Changing an antibody Fv against a FeoA domain-containing protein

Target, a FeoA domain-containing protein from the Terrabacteria group: MTLDSANKGQKIEIINIPDANIRVQAIRLGIYEGSKLICSEKLPAGPVILQNRMQEIAIGRNLARKIKVKLV

Starting Fv, numbered sequentially along each chain: VH: EVQLVQSGAEVKKPGESLKISCKGSGYTSTHLYIGWVRQMPGKGLEWMGIIDIYDGDIRYSPSFQGQVTISADKSISTAYLQWSSLKASDTAMYYCARYGLPKFRADFWGQGTLVTVSS VL: DIQMTQSPSSLSASVGDRVTITCRASQSVDNYLNWYQQKPGKAPKLLIYAASSLQSGVPSRFSGSGSGTDFTLTISSLQPEDFATYYCQQIYGDAKTFGQGTKVEVK

Predicted complex (target, then binder):
């Protein structure tokens, strides 16, 4: 599934970021293949919000559509 | 410190085009959502729409869909608001605001751009 | 769109008064409700986010409460600098709509 399909409360693992440009944007957000995160919020007309321990990360929806994840 | 600096005041005639800007600085952004807000003289705040500067995700208020264009240039961290043909009813103050964490709140605002459209 | 209705539209108050402003959403917005202060000729300033969380640098006399559809901004003891217009905004929906505003004027 893609990251934009995650729902509030789900734990996900990043399995594939296929494009170098997308990977660079994801790294700036602290996201790489193998990262395990909790979807803490998903706002209409707004980001997918992920939680990594004590840090919140906002991911734009267009970027989230390009990041492949699995439920864990 | 986050700062949003908007372009200067504009005096225009009906039918003219206009593009105003909102430049962000002072952050190491992992995201940058910029919303546009209209305030007509003596009136309240109206949310116009929002854009993610970096991935181009855009949402318009239904009241403004097709009336304005929101765009961005991520290389200079700038959002734009644009009219192809101004009307006198477009006379207003226009604010940009950054929506950020925690809780996707509008925590930083530009100084506003006054747009005056008169014959 | 989720419509936000503020009450009252205006009020007159004296320094030291307890001021209460309400905001009602046309459907549940959970706790995705923000409060702003705006003075003439100035940009809005965020006071409260997530219904009840105080923004950094905002005096503790400001507080927010509520969830779902009914929300309240309270100023426990009004100060001279608090004469302004106050807006709520929901960010739950696609359109991030504002209430119409409440003007707090000197009595």
């Amino acid at each position: 599934m893609t990251l934009d399909s995650a729902n509030k409360g789900q734990k996900i693992e990043i399995i594939n970021i296929p494009d170098a440009n997308i990977r660079v944007q994801a790294i700036r957000l602290g996201i790489y293949e193998g990262s395990k995160l909790i979807c803490s919020e998903k706002l209409p007309a707004g980001p997918v919000i992920l939680q990594n321990r004590m840090q919140e990360i906002a991911i734009g929806r267009n970027l989230a559509r390009k990041i492949k994840v699995k439920l864990v | 410190e986050v700062q949003l600096v908007q372009s200067g005041a504009e005096v225009k005639k009906p039918g003219e085009s206009l593009k105003i800007s909102c430049k962000g600085s002072g952050y190491t952004s992992t995201h940058l959502y910029i919303g546009w807000v209209r305030q007509m003289p003596g009136k309240g705040l109206e949310w116009m729409g929002i854009i993610d500067i970096y991935d181009g995700d855009i949402r318009y208020s239904p009241s403004f869909q097709g009336q304005v264009t929101i765009s961005a240039d991520k290389s200079i961290s700038t959002a734009y608001l644009q009219w192809s043909s101004l009307k006198a009813s477009d006379t207003a103050m226009y604010y940009c605001a950054r929506y950020g964490l925690p809780k996707f709140r509008a925590d930083f605002w530009g100084q506003g751009t006054l747009v005056t459209v008169s014959s | 769109d989720i419509q936000m209705t503020q009450s009252p539209s205006s009020l007159s108050a004296s320094v030291g008064d307890r001021v209460t402003i309400t905001c009602r959403a046309s459907q549940s917005v959970d706790n995705y409700l923000n409060w702003y202060q705006q003075k003439p000729g100035k940009a809005p300033k965020l006071l409260i986010y997530a219904a009840s969380s105080l923004q950094s640098g905002v005096p503790s006399r400001f507080s927010g409460s509520g969830s779902g559809t009914d929300f309240t901004l309270t100023i426990s003891s009004l100060q001279p600098e608090d004469f302004a217009t106050y807006y709520c905004q929901q960010i739950y929906g696609d359109a991030k709509t504002f209430g119409q505003g409440t003007k707090v004027e000197v009595k």

All structures and binding outcomes here come from computational prediction, not measurement.

Step 1. What is the expected affinity change for heavy-chain Asp55→Asn and Phe104→Arg with light-chain Lys96→Asp? Prediction: A decrease. Originally, heavy-chain Asp55 hydrogen-bonds to the backbone of target Asn62 and Leu63, heavy-chain Phe104 rests on target Leu43, Gly46 and Pro47, and light-chain Lys96 bonds to the target's Pro44 backbone. The variant cannot be placed reliably. Arginine may suit that nonpolar patch poorly, but no change is isolated. The starting design remains the running best.

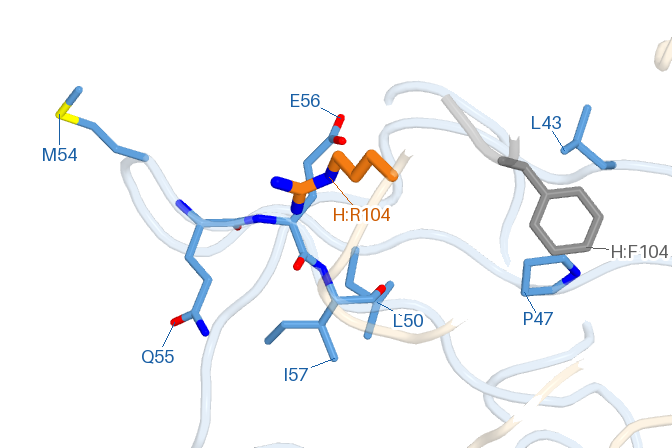
Heavy-chain Phe104→Arg laid onto the earlier pose near target Leu43, Pro47 and Glu56, with the old side chain gray, the new one orange and target residues blue. Each close-up shows one of several predicted models, with close polar atoms joined by dashes; the description keeps to bonds found in a majority of the models.

Step 2. Does heavy-chain Phe104→Tyr raise, lower or preserve predicted binding? Prediction: Lowers it. The model no longer settles on a pose. Tyrosine adds only a hydroxyl, so the surface formed by target Leu43, Gly46 and Pro47 may lack room or a partner for that polar group. Phenylalanine stays.

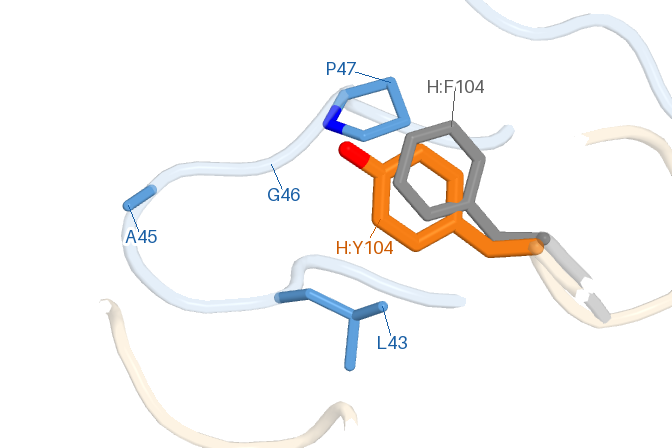
Heavy-chain Phe104→Tyr beside target Leu43, Gly46 and Pro47.

Step 3. Is heavy-chain Asp57→Arg a gain or a loss for modelled binding? Prediction: Seemingly a loss. The aspartate only grazes target Arg61 and Asn62, and the variant has no dependable pose. Putting a positive charge beside a target arginine plausibly causes repulsion. Aspartate stays.

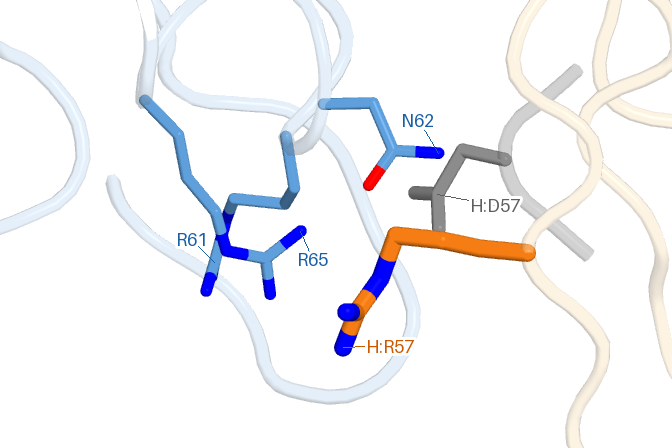
Heavy-chain Asp57→Arg near target Arg61, Asn62 and Arg65.

Step 4. Should a variant with heavy-chain Asp57→Asn and Phe104→Ile bind better or worse than the running best? Prediction: Worse; binding drops. Its placement is uncertain. One change removes a negative charge near target Arg61, and the other replaces the flat ring on target Leu43 and Pro47 with a smaller, branched group. Either could matter, and neither is kept.

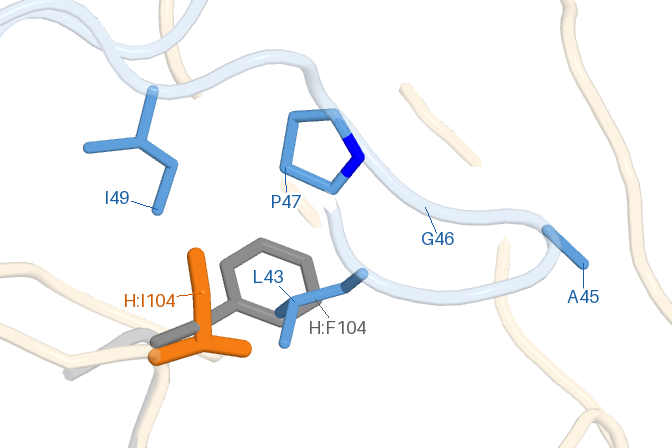
Heavy-chain Phe104→Ile beside target Leu43, Pro47 and Ile49.

Step 5. With light-chain Asp94→Ser, is predicted binding tightened or loosened? Prediction: Tightened, by the look of it. Aspartate lies against target Ala45, whereas serine just brushes target Pro44 and Ala45. No added bond explains the gain, though a small neutral residue may be easier to fit beside this nonpolar loop. The serine variant becomes the running best.

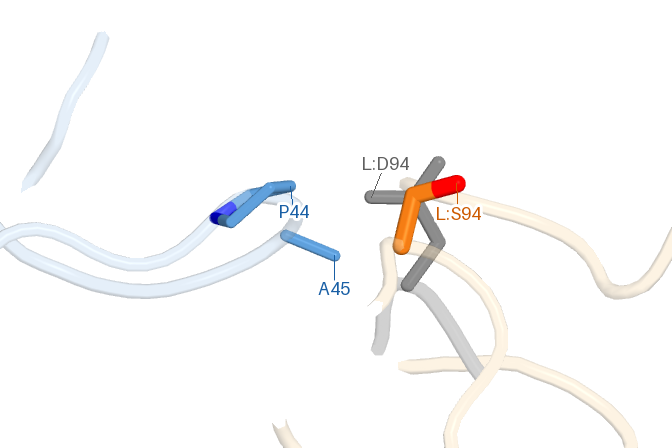
Light-chain Asp94→Ser beside target Pro44 and Ala45.

Step 6. True or false: heavy-chain Tyr33→Phe with Asp57→Arg would cost some predicted binding? Prediction: True, binding is lost. Heavy-chain Tyr33 covers target Gly46, Pro47 and Gly60 and bonds to the target's Arg61 backbone. The variant yields no trustworthy pose. Since the arginine already lowers predicted binding alone, this says little about phenylalanine. Both changes are dropped.

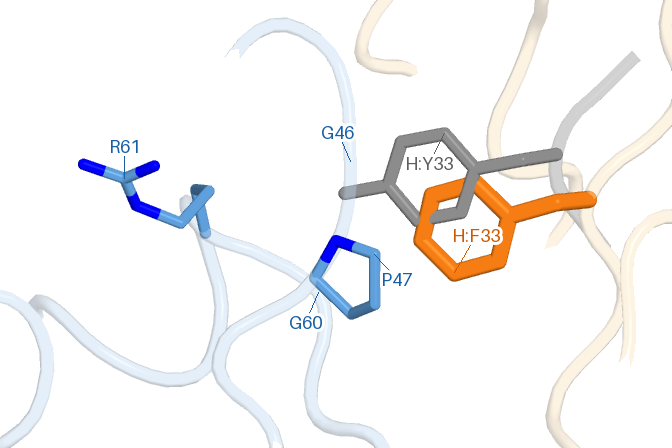
Heavy-chain Tyr33→Phe among target Gly46, Pro47, Gly60 and Arg61.

Step 7. What affinity change is expected from heavy-chain Tyr54→Leu with Asp57→Arg? Prediction: A decrease. Neither residue at heavy-chain position 54 keeps a steady hold on the target. The new arginine lies against target Arg61 and close to target Arg65, supporting the idea of repulsion. Heavy-chain Tyr33 also loses contact with target Gly60 and Arg61. The running best stands.

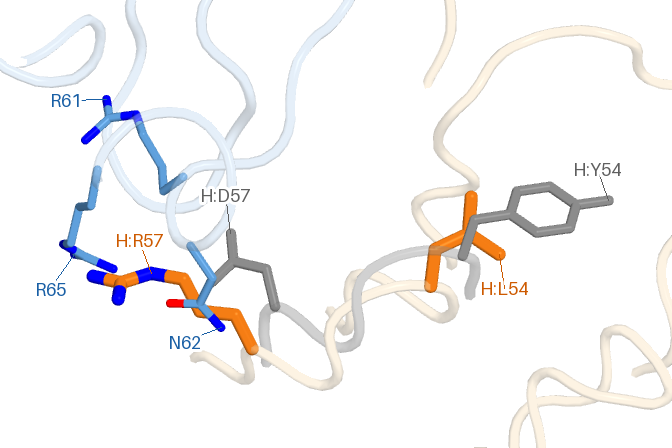
Heavy-chain Asp57→Arg and Tyr54→Leu, with target Arg61, Asn62 and Arg65.

Step 8. Does heavy-chain Asp57→Arg with light-chain Lys96→Ala raise, lower or preserve modelled binding? Prediction: Lowers it. No convincing pose emerges. Alanine cannot make the lysine side chain's hydrogen bond to the target's Pro44 backbone, but the arginine could account for the decline by itself. Neither change carries forward.

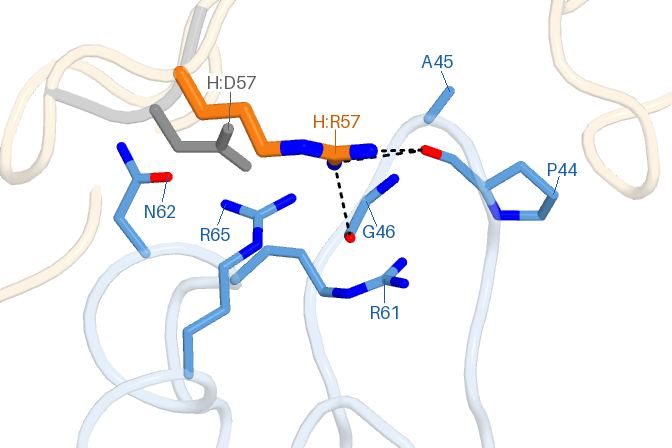
Heavy-chain Asp57→Arg, with target Arg61, Asn62 and Arg65 and the target loop from Pro44 to Gly46.

Step 9. Are heavy-chain Thr30→Leu and Asp57→Arg with light-chain Tyr92→Lys a predicted gain or loss? Prediction: Seemingly a loss. Threonine touches only target Leu29, while leucine also reaches target Gln25 and Leu63. The lysine forms a salt bridge with target Glu41 but sits near target Lys8, and the arginine crowds target Arg61 and Arg65. These like-charge encounters may outweigh the added contacts. The running best is unchanged.

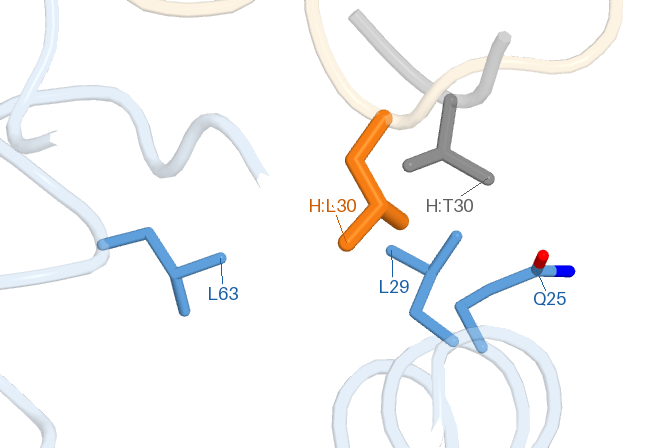
Heavy-chain Thr30→Leu beside target Gln25, Leu29 and Leu63.

Step 10. Should heavy-chain Thr30→Leu with Tyr54→Leu bind better or worse than the running best? Prediction: Better; binding improves. Heavy-chain Leu30 extends beyond target Leu29 to Ala26, Ile59 and Leu63, and its backbone bonds with that of target Gly60. Heavy-chain Leu54 makes no lasting contact. Fuller coverage of this hydrophobic patch is the likelier explanation, though the changes are not separated. Both join the running best.

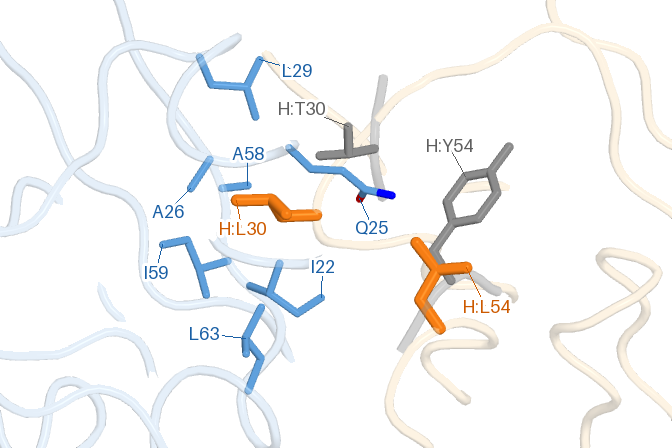
Heavy-chain Thr30→Leu and Tyr54→Leu, with target Ala26, Leu29, Ile59 and Leu63.

Step 11. With heavy-chain Leu30→Thr and light-chain Ser94→Asp and Lys96→Arg, is modelled binding tightened or loosened? Prediction: Loosened, and by a wide margin. Threonine gives up the leucine's broad contact and merely skims target Leu29 and Ala58. The aspartate, like serine, hardly meets the target, and the arginine shifts a hydrogen bond from the backbone of target Pro44 to that of Ala45. Lost hydrophobic packing and the reversal of step 5 may both contribute. Nothing is kept.

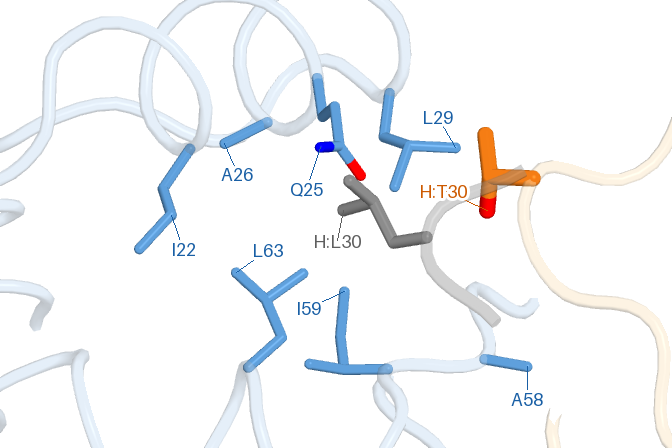
Heavy-chain Leu30→Thr near target Ala26, Leu29, Ala58 and Leu63.

Step 12. True or false: heavy-chain Tyr33→Phe with Asp55→Gly would cost some predicted binding? Prediction: False; it gains binding. Phenylalanine forfeits tyrosine's bonds to the backbone of target Gly46 and Arg61 and sits on target Pro47, Ala58 and Gly60. Glycine retains only a backbone bond to target Asn62. Heavy-chain Asp57 now bonds to the backbone of target Arg61 and Asn62, suggesting that it takes over from the missing aspartate. Although heavy-chain Leu30 loses some contacts, both changes enter the running best.

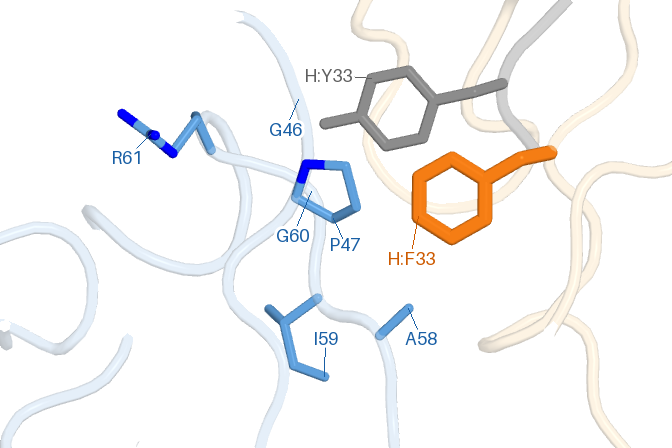
Heavy-chain Tyr33→Phe beside target Pro47, Ala58, Gly60 and Arg61.

Step 13. What affinity change is expected from heavy-chain Ser29→Arg and Leu101→Ala with light-chain Asp30→Gly? Prediction: An increase. Where serine grazes target Gln25, arginine makes a backbone hydrogen bond to it. Alanine keeps only target Glu56 from the leucine's contacts with Ile49, Glu56, Ile57 and Ala58, and light-chain position 30 stays out of steady contact. Heavy-chain Lys103 trades its salt bridge with target Glu41 for a backbone bond to target Glu56, while heavy-chain Phe104 reaches target Ala58. The loop may be settling differently, but credit cannot be assigned. All three changes carry forward.

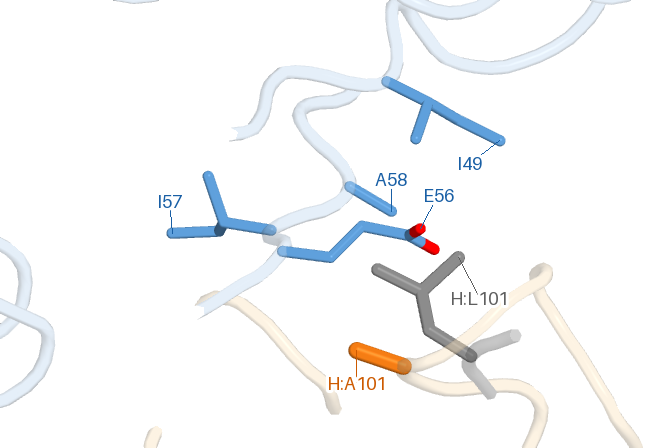
Heavy-chain Leu101→Ala beside target Ile49, Glu56, Ile57 and Ala58.

Step 14. Does heavy-chain Gly55→Asp with Ala101→Leu raise, lower or preserve predicted binding? Prediction: Roughly preserves it. Aspartate regains its bonds to the backbone of target Asn62 and Leu63, and leucine again covers target Ile49, Ile57 and Ala58. Meanwhile, heavy-chain Asp57 loses its bond to target Arg61, and heavy-chain Phe33 leaves target Ala58. The gains and losses may cancel. The running best is retained.

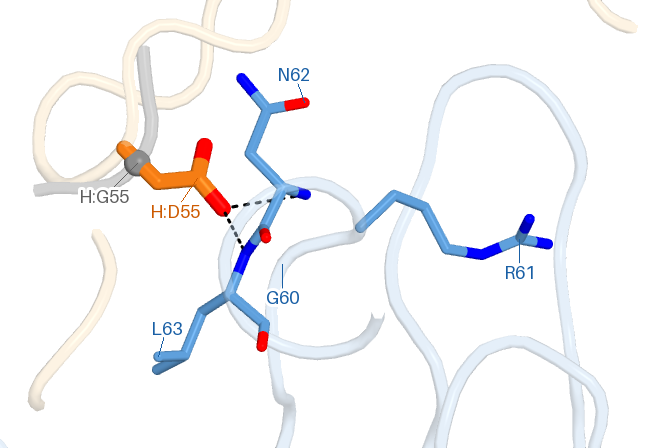
Heavy-chain Gly55→Asp near target Gly60, Arg61, Asn62 and Leu63.

Step 15. Are heavy-chain Arg29→Ser, Gly55→Asp and Asp57→Arg a gain or a loss for modelled binding? Prediction: Seemingly a large loss. Serine lets go of target Gln25, and the new aspartate adds contact with target Gly60, Asn62 and Leu63. The new arginine gives up hydrogen bonds to target Arg61 and Asn62 and brings positive charge near target Arg65. That fits the earlier repulsion, though all three changes may share in the decline. None is adopted.

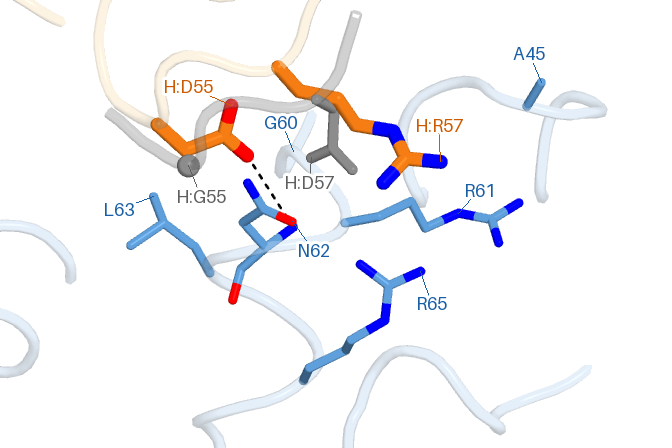
Heavy-chain Asp57→Arg and Gly55→Asp beside target Arg61, Asn62, Leu63 and Arg65.

Step 16. Should heavy-chain Asp57→Arg and Ala101→Leu with light-chain Tyr92→Lys bind better or worse than the running best? Prediction: Worse; binding drops sharply. Leucine recovers its contacts around target Ile49, and lysine exchanges tyrosine's packing on target Leu43 and Pro44 for a salt bridge with target Glu41. Neither appears to offset an arginine that replaces hydrogen bonds with like-charge contact at target Arg61 and Arg65. The running best holds.

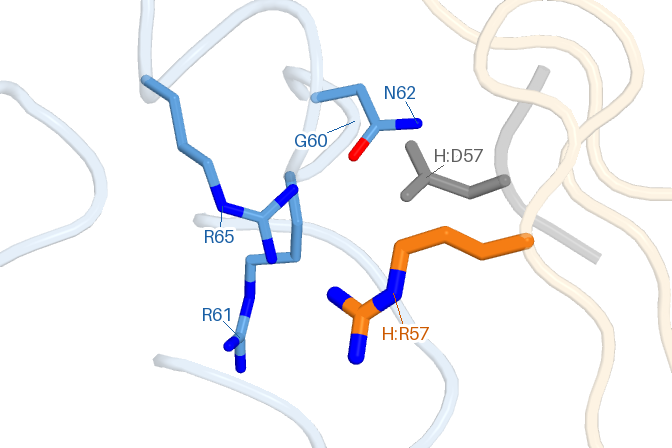
Heavy-chain Asp57→Arg near target Arg61, Asn62 and Arg65.

Step 17. With heavy-chain Gly55→Asp alone, is predicted binding tightened or loosened? Prediction: Greatly loosened, by the look of it. Aspartate adds bonds to the backbone of target Asn62 and Leu63, but heavy-chain Asp57 loses its own to the backbone of target Arg61 and Asn62. Heavy-chain Arg59 also ends up near target Arg65. The two aspartates may compete for the same stretch of backbone. The even result in step 14 suggests that heavy-chain Leu101 can compensate. Glycine stays.

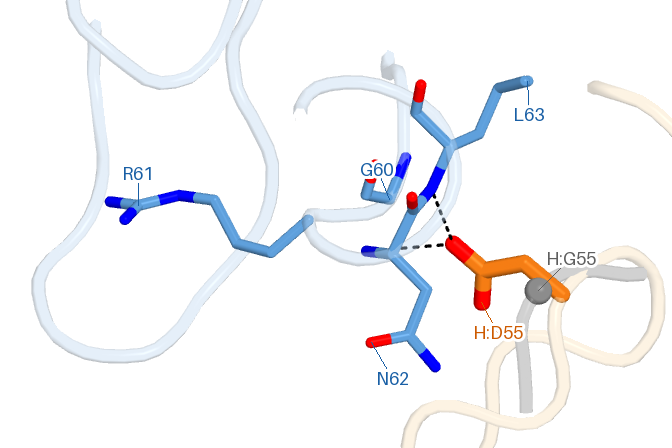
Heavy-chain Gly55→Asp beside target Gly60, Asn62 and Leu63.

The overall best is the step 13 design, which has a confidently modelled interface and is predicted to bind far better than the start. It carries heavy-chain Ser29→Arg, Thr30→Leu, Tyr33→Phe, Tyr54→Leu, Asp55→Gly and Leu101→Ala, with light-chain Asp30→Gly and Asp94→Ser.

Final sequence: VH: EVQLVQSGAEVKKPGESLKISCKGSGYTRLHLFIGWVRQMPGKGLEWMGIIDILGGDIRYSPSFQGQVTISADKSISTAYLQWSSLKASDTAMYYCARYGAPKFRADFWGQGTLVTVSS VL: DIQMTQSPSSLSASVGDRVTITCRASQSVGNYLNWYQQKPGKAPKLLIYAASSLQSGVPSRFSGSGSGTDFTLTISSLQPEDFATYYCQQIYGSAKTFGQGTKVEVK

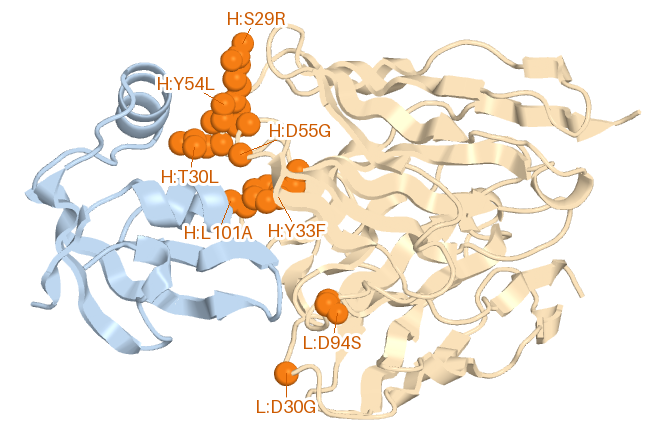
The whole final complex, with the target pale blue, the binder pale orange and side chains that differ from the start as orange spheres.

Against this target, the predictions favor nonpolar side chains on two surfaces. On the target's helices, heavy-chain Leu30 covers Gln25, Ala26 and Leu29, and heavy-chain Leu54 now meets Leu63. The target surface around Leu43, Pro44, Pro47 and Ala58 takes aromatic rings: heavy-chain Phe33 and Phe104, and light-chain Tyr32 and Tyr92. Beside target Pro44 and Ala45, a small neutral serine is preferred to aspartate at light-chain position 94.

At target Arg61 and Asn62, the predictions favor a hydrogen-bonding aspartate at heavy-chain position 57, with glycine at 55 when 101 is alanine. The backbones of heavy-chain Arg29 and Lys103 add bonds to target Gln25 and Glu56, although their separate value is untested.

The predictions argue against positive charge near target Arg61 and Arg65, against replacing heavy-chain Phe104 even with tyrosine, and against adding a hydrogen bond at the expense of a neighbor's.